Redesigning a minibinder against ribosome-binding factor A

The starting design was a 68-residue minibinder that laid two helices against ribosome-binding factor A from Buchnera aphidicola.

Target sequence: MLKNFNRAERLGHCFQKELSYILYHNIHDPRLFHKGTITNVSVSRDFKYGKVFIILWSLQNKKKISQYLKILQNASGFISFLLGKRISLRILPKLFFFHDSSFLEGEKISLILKKK

Starting sequence: SSEEKLELEYYIKKFKKNLKIFKKKIKELKEAMKKGEDKEELKKDLKDVKKMYKEAKKLFRKLERRLN

Co-folded model of the target and the binder:
Amino acid sequence: MLKNFNRAERLGHCFQKELSYILYHNIHDPRLFHKGTITNVSVSRDFKYGKVFIILWSLQNKKKISQYLKILQNASGFISFLLGKRISLRILPKLFFFHDSSFLEGEKISLILKKK
Amino acid sequence: SSEEKLELEYYIKKFKKNLKIFKKKIKELKEAMKKGEDKEELKKDLKDVKKMYKEAKKLFRKLERRLN
Repeated sequence: MLKNFNRAERLGHCFQKELSYILYHNIHDPRLFHKGTITNVSVSRDFKYGKVFIILWSLQNKKKISQYLKILQNASGFISFLLGKRISLRILPKLFFFHDSSFLEGEKISLILKKK
Repeated sequence: SSEEKLELEYYIKKFKKNLKIFKKKIKELKEAMKKGEDKEELKKDLKDVKKMYKEAKKLFRKLERRLN
């Protein structure tokens, strides 16, 4: 049980590195190119699923964030295929892309603490 | 409260990691600009990332001070 958590965590770090490479070098859609950065990848214990968290630089409109993620999600099969080639995976993980809102959440926490 | 302290520690750790990621992205954008890619769009992206880096750094310092 603990060994599977460690392996999934290591694979998550590996995915973050390799997916960042793929987004930088292999994705040329101008709507995606250089618009976001992967901050974390969480891999399921069975290694079949990957949650990919992305910070977006200047997209403050919920519609633009949703559009970015939709475009990226539509490309997830291609991205997973490239990932599998780079890591030699026997089973290609299904990738899900999420906005990393930790910056906005941190601002909220700072404001709450400021009131005290 | 210990709940507030744990939440504060969680965000301090996240922002510390994110600051490293922002620095790396700034470096990557500068390299892309040197290679003759679309410089005007990359300039805008670089400006936005630098702005976010500065704000994240300010917030990180505020969070650290509150922990202490």

The binder's Phe22, Val49 and Met52 gathered around target Trp57. Farther along, binder Tyr11, Phe15, Leu59 and Leu63 lined the target helix that includes Phe103, Gly106, Ile109 and Ser110. All structures and effects on binding were computed, not measured, with outcomes reflecting how a structure prediction model rated the interface. Each mutant was made from the best design so far, the incumbent.

The first mutant, F22W with E55V, scored below the starting design. Phe22 had rested on target Ile55 and Trp57, and Glu55 on target Phe103. The larger ring may have fitted poorly, but the mutant could not be placed reliably enough to tell.

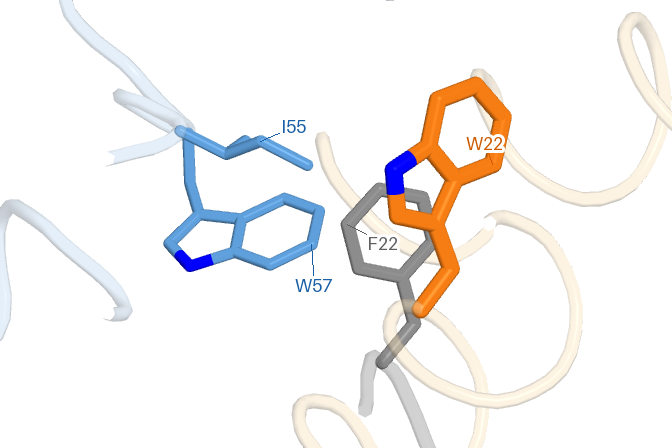
F22W is shown with target Ile55 and Trp57, the old side chain in gray, the new in orange and target residues in blue. Here and below, any dashes link polar atoms that lie close in one sampled model; the text goes by what most predictions agree on, which may be fewer bonds.

With E41F and V49A, computed binding went down. The changes removed the charge that paired with target Lys35 and shortened a side chain lying on target Trp57. Either could have mattered, and the new arrangement was uncertain.

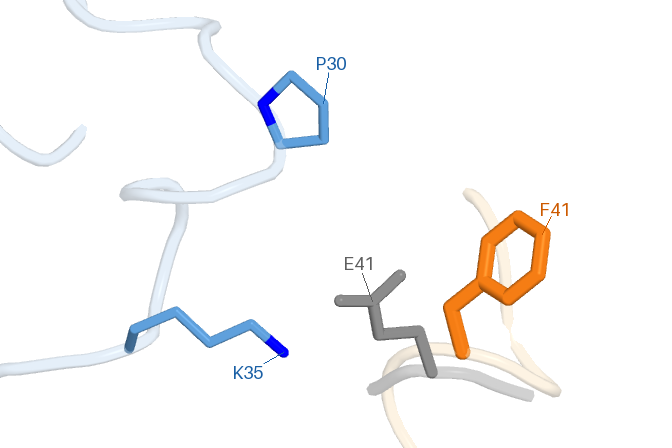
E41F, laid onto the earlier design's pose, appears with target Pro30 and Lys35.

F22R, L59E and L63A together scored about level with the incumbent, which was retained. The binder shifted, and Arg22 left target Ile55, stayed on Trp57 and formed a salt bridge with Glu107. Glu59 and Ala63 moved to target Lys108 and Ile109. The new contacts may have offset those lost near the binder's amino terminus.

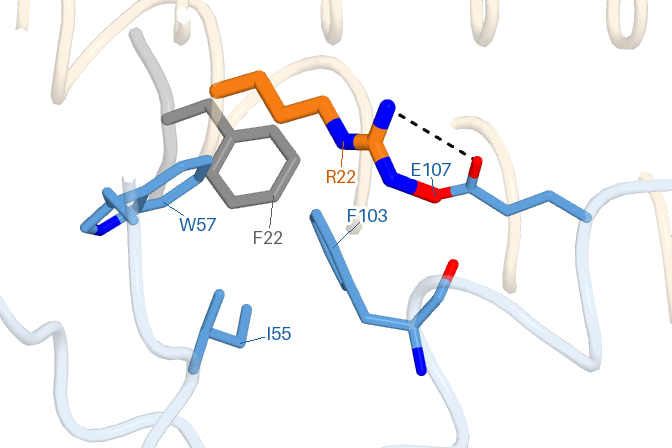
F22R is drawn with target Ile55, Trp57, Phe103 and Glu107.

The mutant carrying N18Q, K25S and M52Y was inferior by the score. Asn18 had hydrogen-bonded to target Ser102, while Lys25 and Met52 had both touched target Trp57. No dependable structure emerged to show which change was costly.

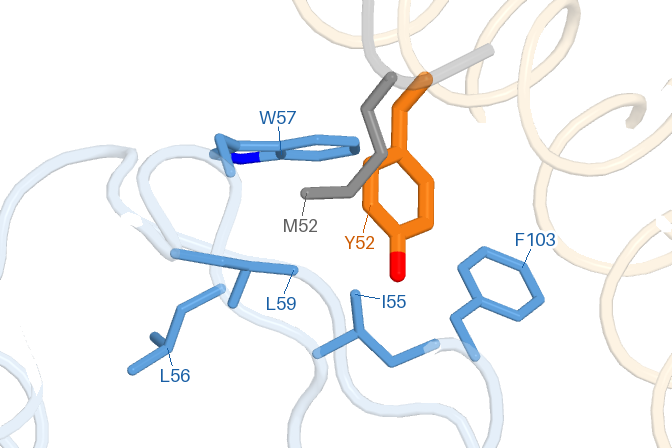
M52Y appears with target Ile55, Leu56, Trp57, Leu59 and Phe103.

D45N with R66K brought a predicted gain and became the incumbent. Asp45 had only grazed target His34, whereas Asn45 lay against it and hydrogen-bonded to its backbone and to target Ser58. Lys66 stayed on target Leu113 without arginine's backbone hydrogen bond. An amide can donate hydrogen bonds as a carboxylate cannot, which may have suited these loops, although neither change was tested alone.

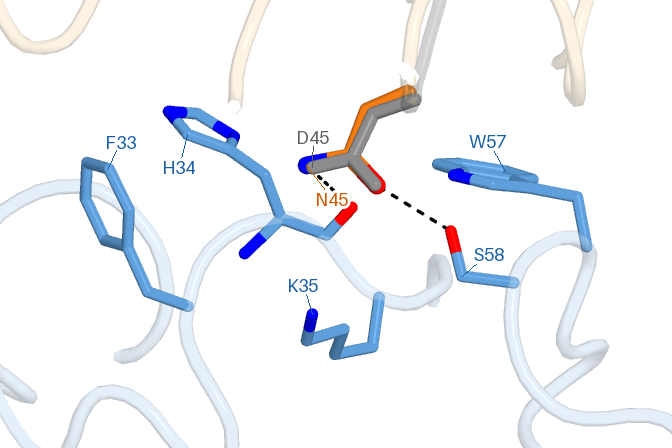
D45N is shown with target Phe33, His34, Lys35, Trp57 and Ser58.

Computed binding fell sharply with F15Y, K25P and M52W. Phe15 had covered target Ser102, Phe103 and Gly106, and the other two positions had flanked target Trp57. Added bulk can crowd an interface and proline can strain a helix, but the modelled complex was too uncertain to separate these possibilities.

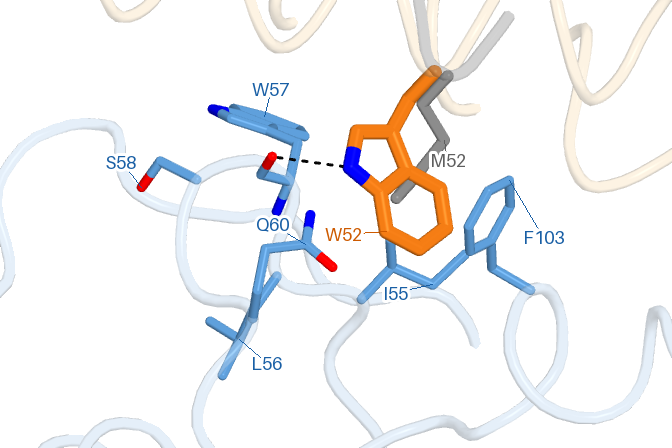
M52W is drawn with target Ile55, Leu56, Trp57, Ser58, Gln60 and Phe103.

The I21L and L59N mutant was expected to be a weaker binder. Leu21 kept target Thr39 but lost Thr37, and position 59 traded target Gly106 and Glu107 for Ile109. Binder Glu7, Leu8 and Tyr11 also lost contacts, suggesting a looser fit along the target helix.

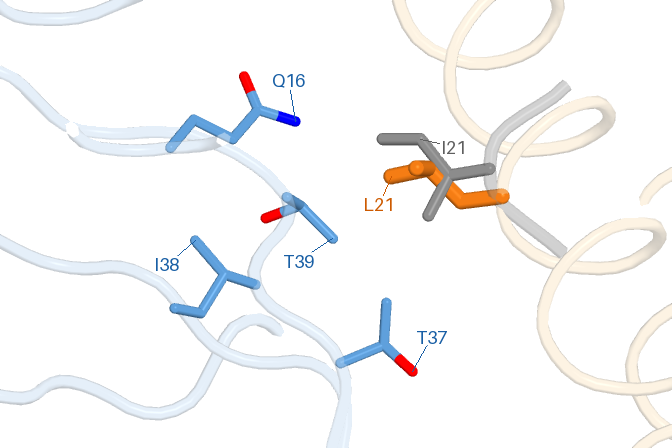
I21L appears with target Gln16, Thr37, Ile38 and Thr39.

L29T with L42Y left computed binding essentially unchanged and was not kept. Thr29 gave up leucine's contact with target His34, while the larger Tyr42 reached both Phe33 and His34 of the target. Binder Lys25 lost its hydrogen bond to that histidine but met target Tyr24, so gains and losses may have cancelled.

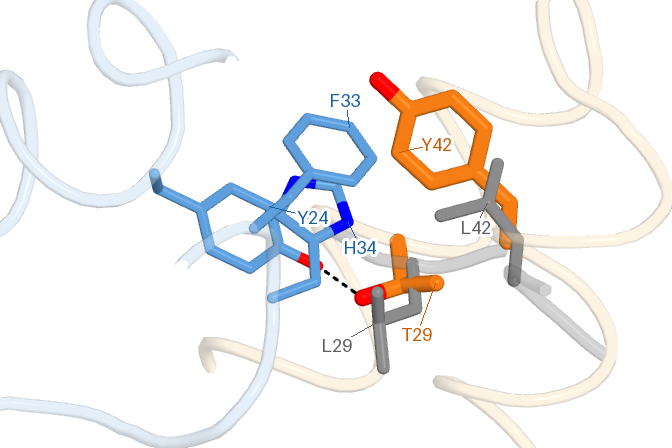
L42Y and L29T are shown with target Tyr24, Phe33 and His34.

Combining E41M and D48S gave a predicted loss. Met41 touched target Phe33 in place of the salt bridge to Lys35, and Ser48 remained on target Trp57 without aspartate's hydrogen bond to Ser58. The new nonpolar contact apparently did not repay the polar ones.

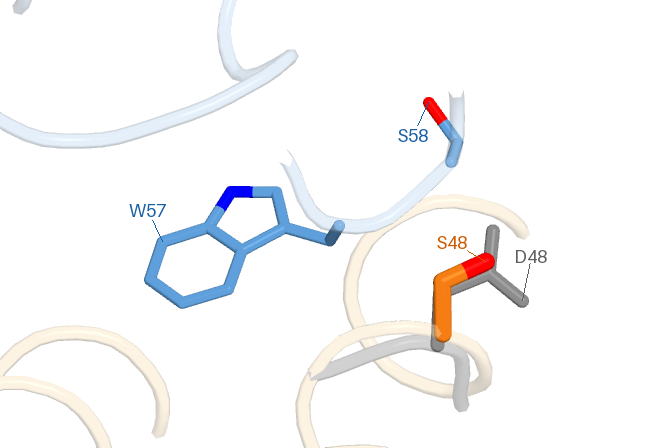
D48S is drawn with target Trp57 and Ser58.

K14E with I21M scored far below the incumbent. Lys14 had leaned on target Ser102, and Ile21 on target Thr37 and Thr39. This mutant lacked a trustworthy placement, but both replacements of Ile21 had appeared in losing mutants, hinting that its branched shape suited the threonines.

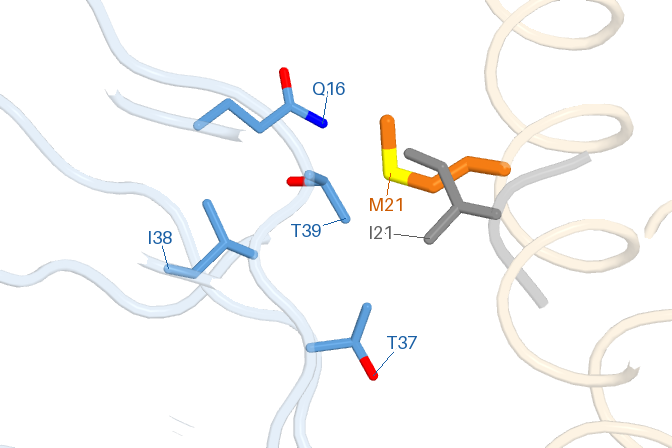
I21M appears with target Gln16, Thr37, Ile38 and Thr39.

N18F, K25P and E55R produced a large predicted gain, and all were carried forward. Where Asn18 had hydrogen-bonded to target Ser102, Phe18 spread across target Thr39, Ile55, Ser102 and Phe103, plausibly burying more nonpolar surface. Pro25 lost lysine's hydrogen bond to target His34 but nestled against Tyr24, Thr37 and Trp57. Arg55 stayed on target Phe103 and added a salt bridge to Glu107. The credit could not be divided, but proline was evidently tolerable here despite its presence in an earlier loss.

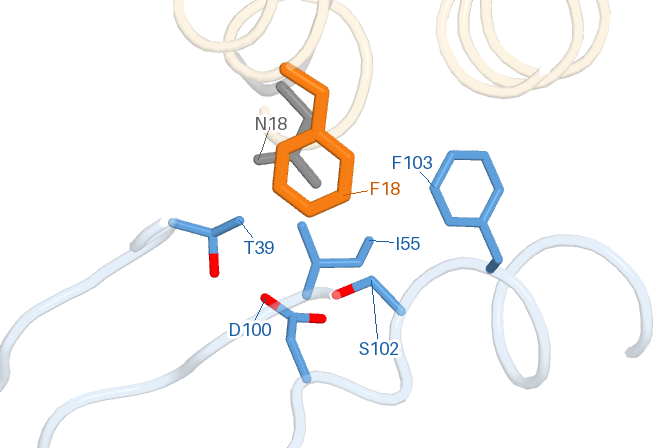
N18F is shown with target Thr39, Ile55, Asp100, Ser102 and Phe103.

Against this incumbent, P25T, A32Q and L42Y were inferior by the score. Thr25 held target Trp57 but lost Tyr24 and Thr37, and binder Phe18 slipped off target Phe103. Gln32 made no lasting contact and Tyr42 kept leucine's partners, so poorer packing around positions 18 and 25 was a plausible cause.

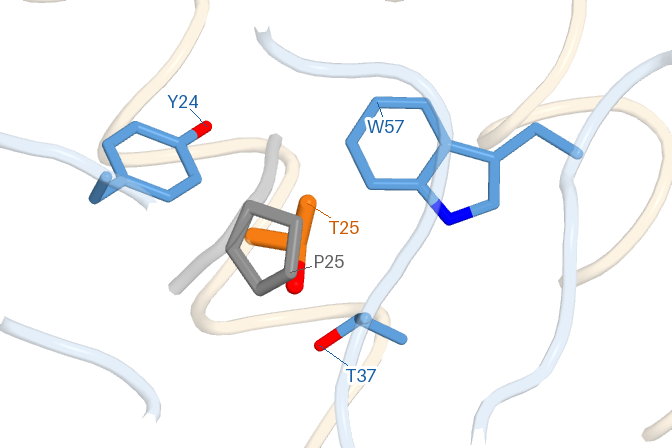
P25T is drawn with target Tyr24, Thr37 and Trp57.

Computed binding went up with L59N and L63F, and the mutant became the incumbent. Asn59 gave up leucine's contact with target Phe103 but hydrogen-bonded to Glu107 and Ser110. Leu63 had touched only target Ser110, whereas Phe63 also covered Gly106, Ile109 and Leu113. Polar groups thus met polar groups, and the ring found a largely nonpolar patch. L59N had earlier appeared in a loss without these hydrogen bonds, so its value probably depended on its surroundings.

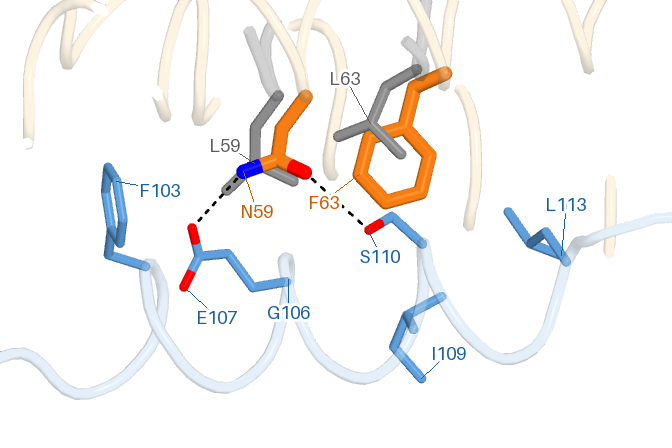
L63F and L59N appear with target Phe103, Gly106, Glu107, Ile109, Ser110 and Leu113.

The E41D and N45F mutant was expected to be a much weaker binder. The shorter acid may have reached target Lys35 poorly, and a phenyl ring could not reproduce Asn45's hydrogen bond to the backbone of target His34. Without a credible model of the complex, both explanations remained conjecture.

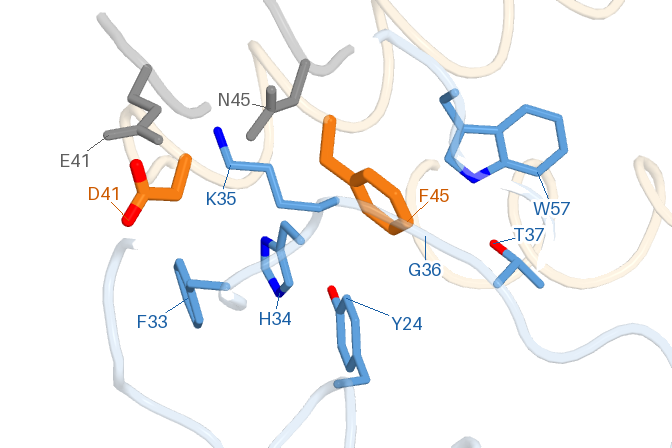
N45F and E41D are shown with target Tyr24, Phe33, His34, Lys35, Gly36, Thr37 and Trp57.

F15Y with D48F scored about the same as the incumbent and did not replace it. Tyr15 kept the ring's contacts and added hydrogen bonds to the target backbone at Phe103 and Glu107. Phe48 stayed on target Trp57 but lost Ser58, perhaps cancelling any benefit.

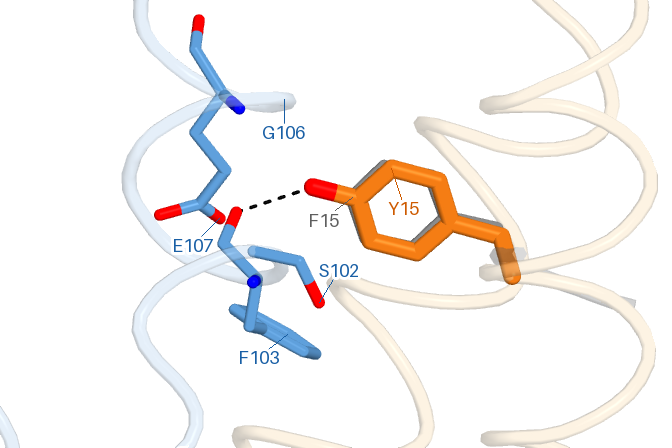
F15Y is drawn with target Ser102, Phe103, Gly106 and Glu107.

Pairing K14L with D48F gave no clear predicted gain or loss. Leu14 touched target Ser102 as lysine had, and Phe48 lay on target Trp57 and Ser58 without aspartate's hydrogen bond. Elsewhere, binder Asn45 gained target Trp57 while Asn59 and Phe63 lost some packing, an apparently even exchange.

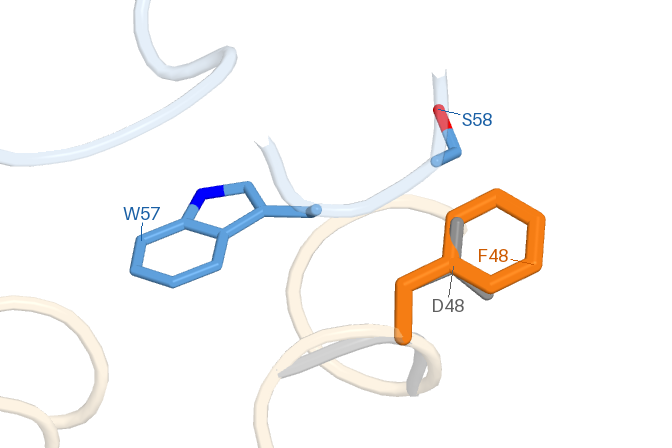
D48F appears with target Trp57 and Ser58.

The best design overall therefore carried N18F, K25P, D45N, E55R, L59N, L63F and R66K. It scored far above the start, and its interface was predicted with confidence.

Final sequence: SSEEKLELEYYIKKFKKFLKIFKKPIKELKEAMKKGEDKEELKKNLKDVKKMYKRAKKNFRKFERKLN

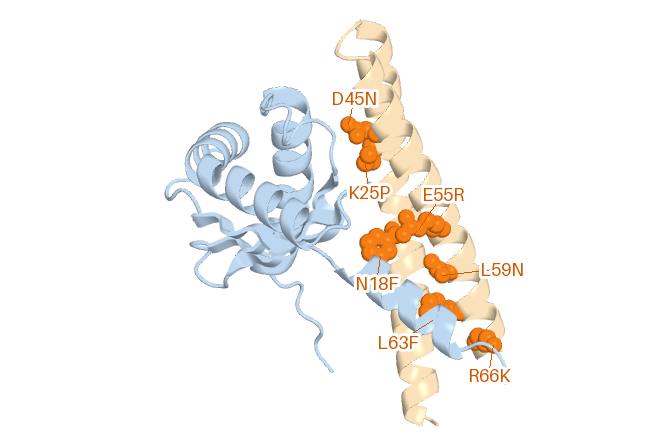
The final complex is shown with the target in pale blue, the binder in pale orange and side chains that differ from the start as orange spheres.

Against this target, the predictions favored a nonpolar core, with binder Phe18, Phe22, Val49 and Met52 covering the patch formed by target Ile55, Trp57 and Phe103. Compact Ile21 and Pro25 met the target's strand threonines, and aromatic rings at binder positions 15 and 63 lay along the target helix around Gly106. The preferred rim was polar: an acid at binder position 41 for target Lys35, an amide at 45 for the His34 backbone, a base at 55 for Glu107, and an amide at 59 for Glu107 and Ser110. Binder positions 42 and 48 could accept aromatic rings without evident advantage.

The predictions disfavored mutants that put larger rings at binder positions 22 or 52, replaced Ile21 or Glu41, or exchanged Asn45 for phenylalanine. Because every change came with others, these preferences applied most securely to the combinations tried.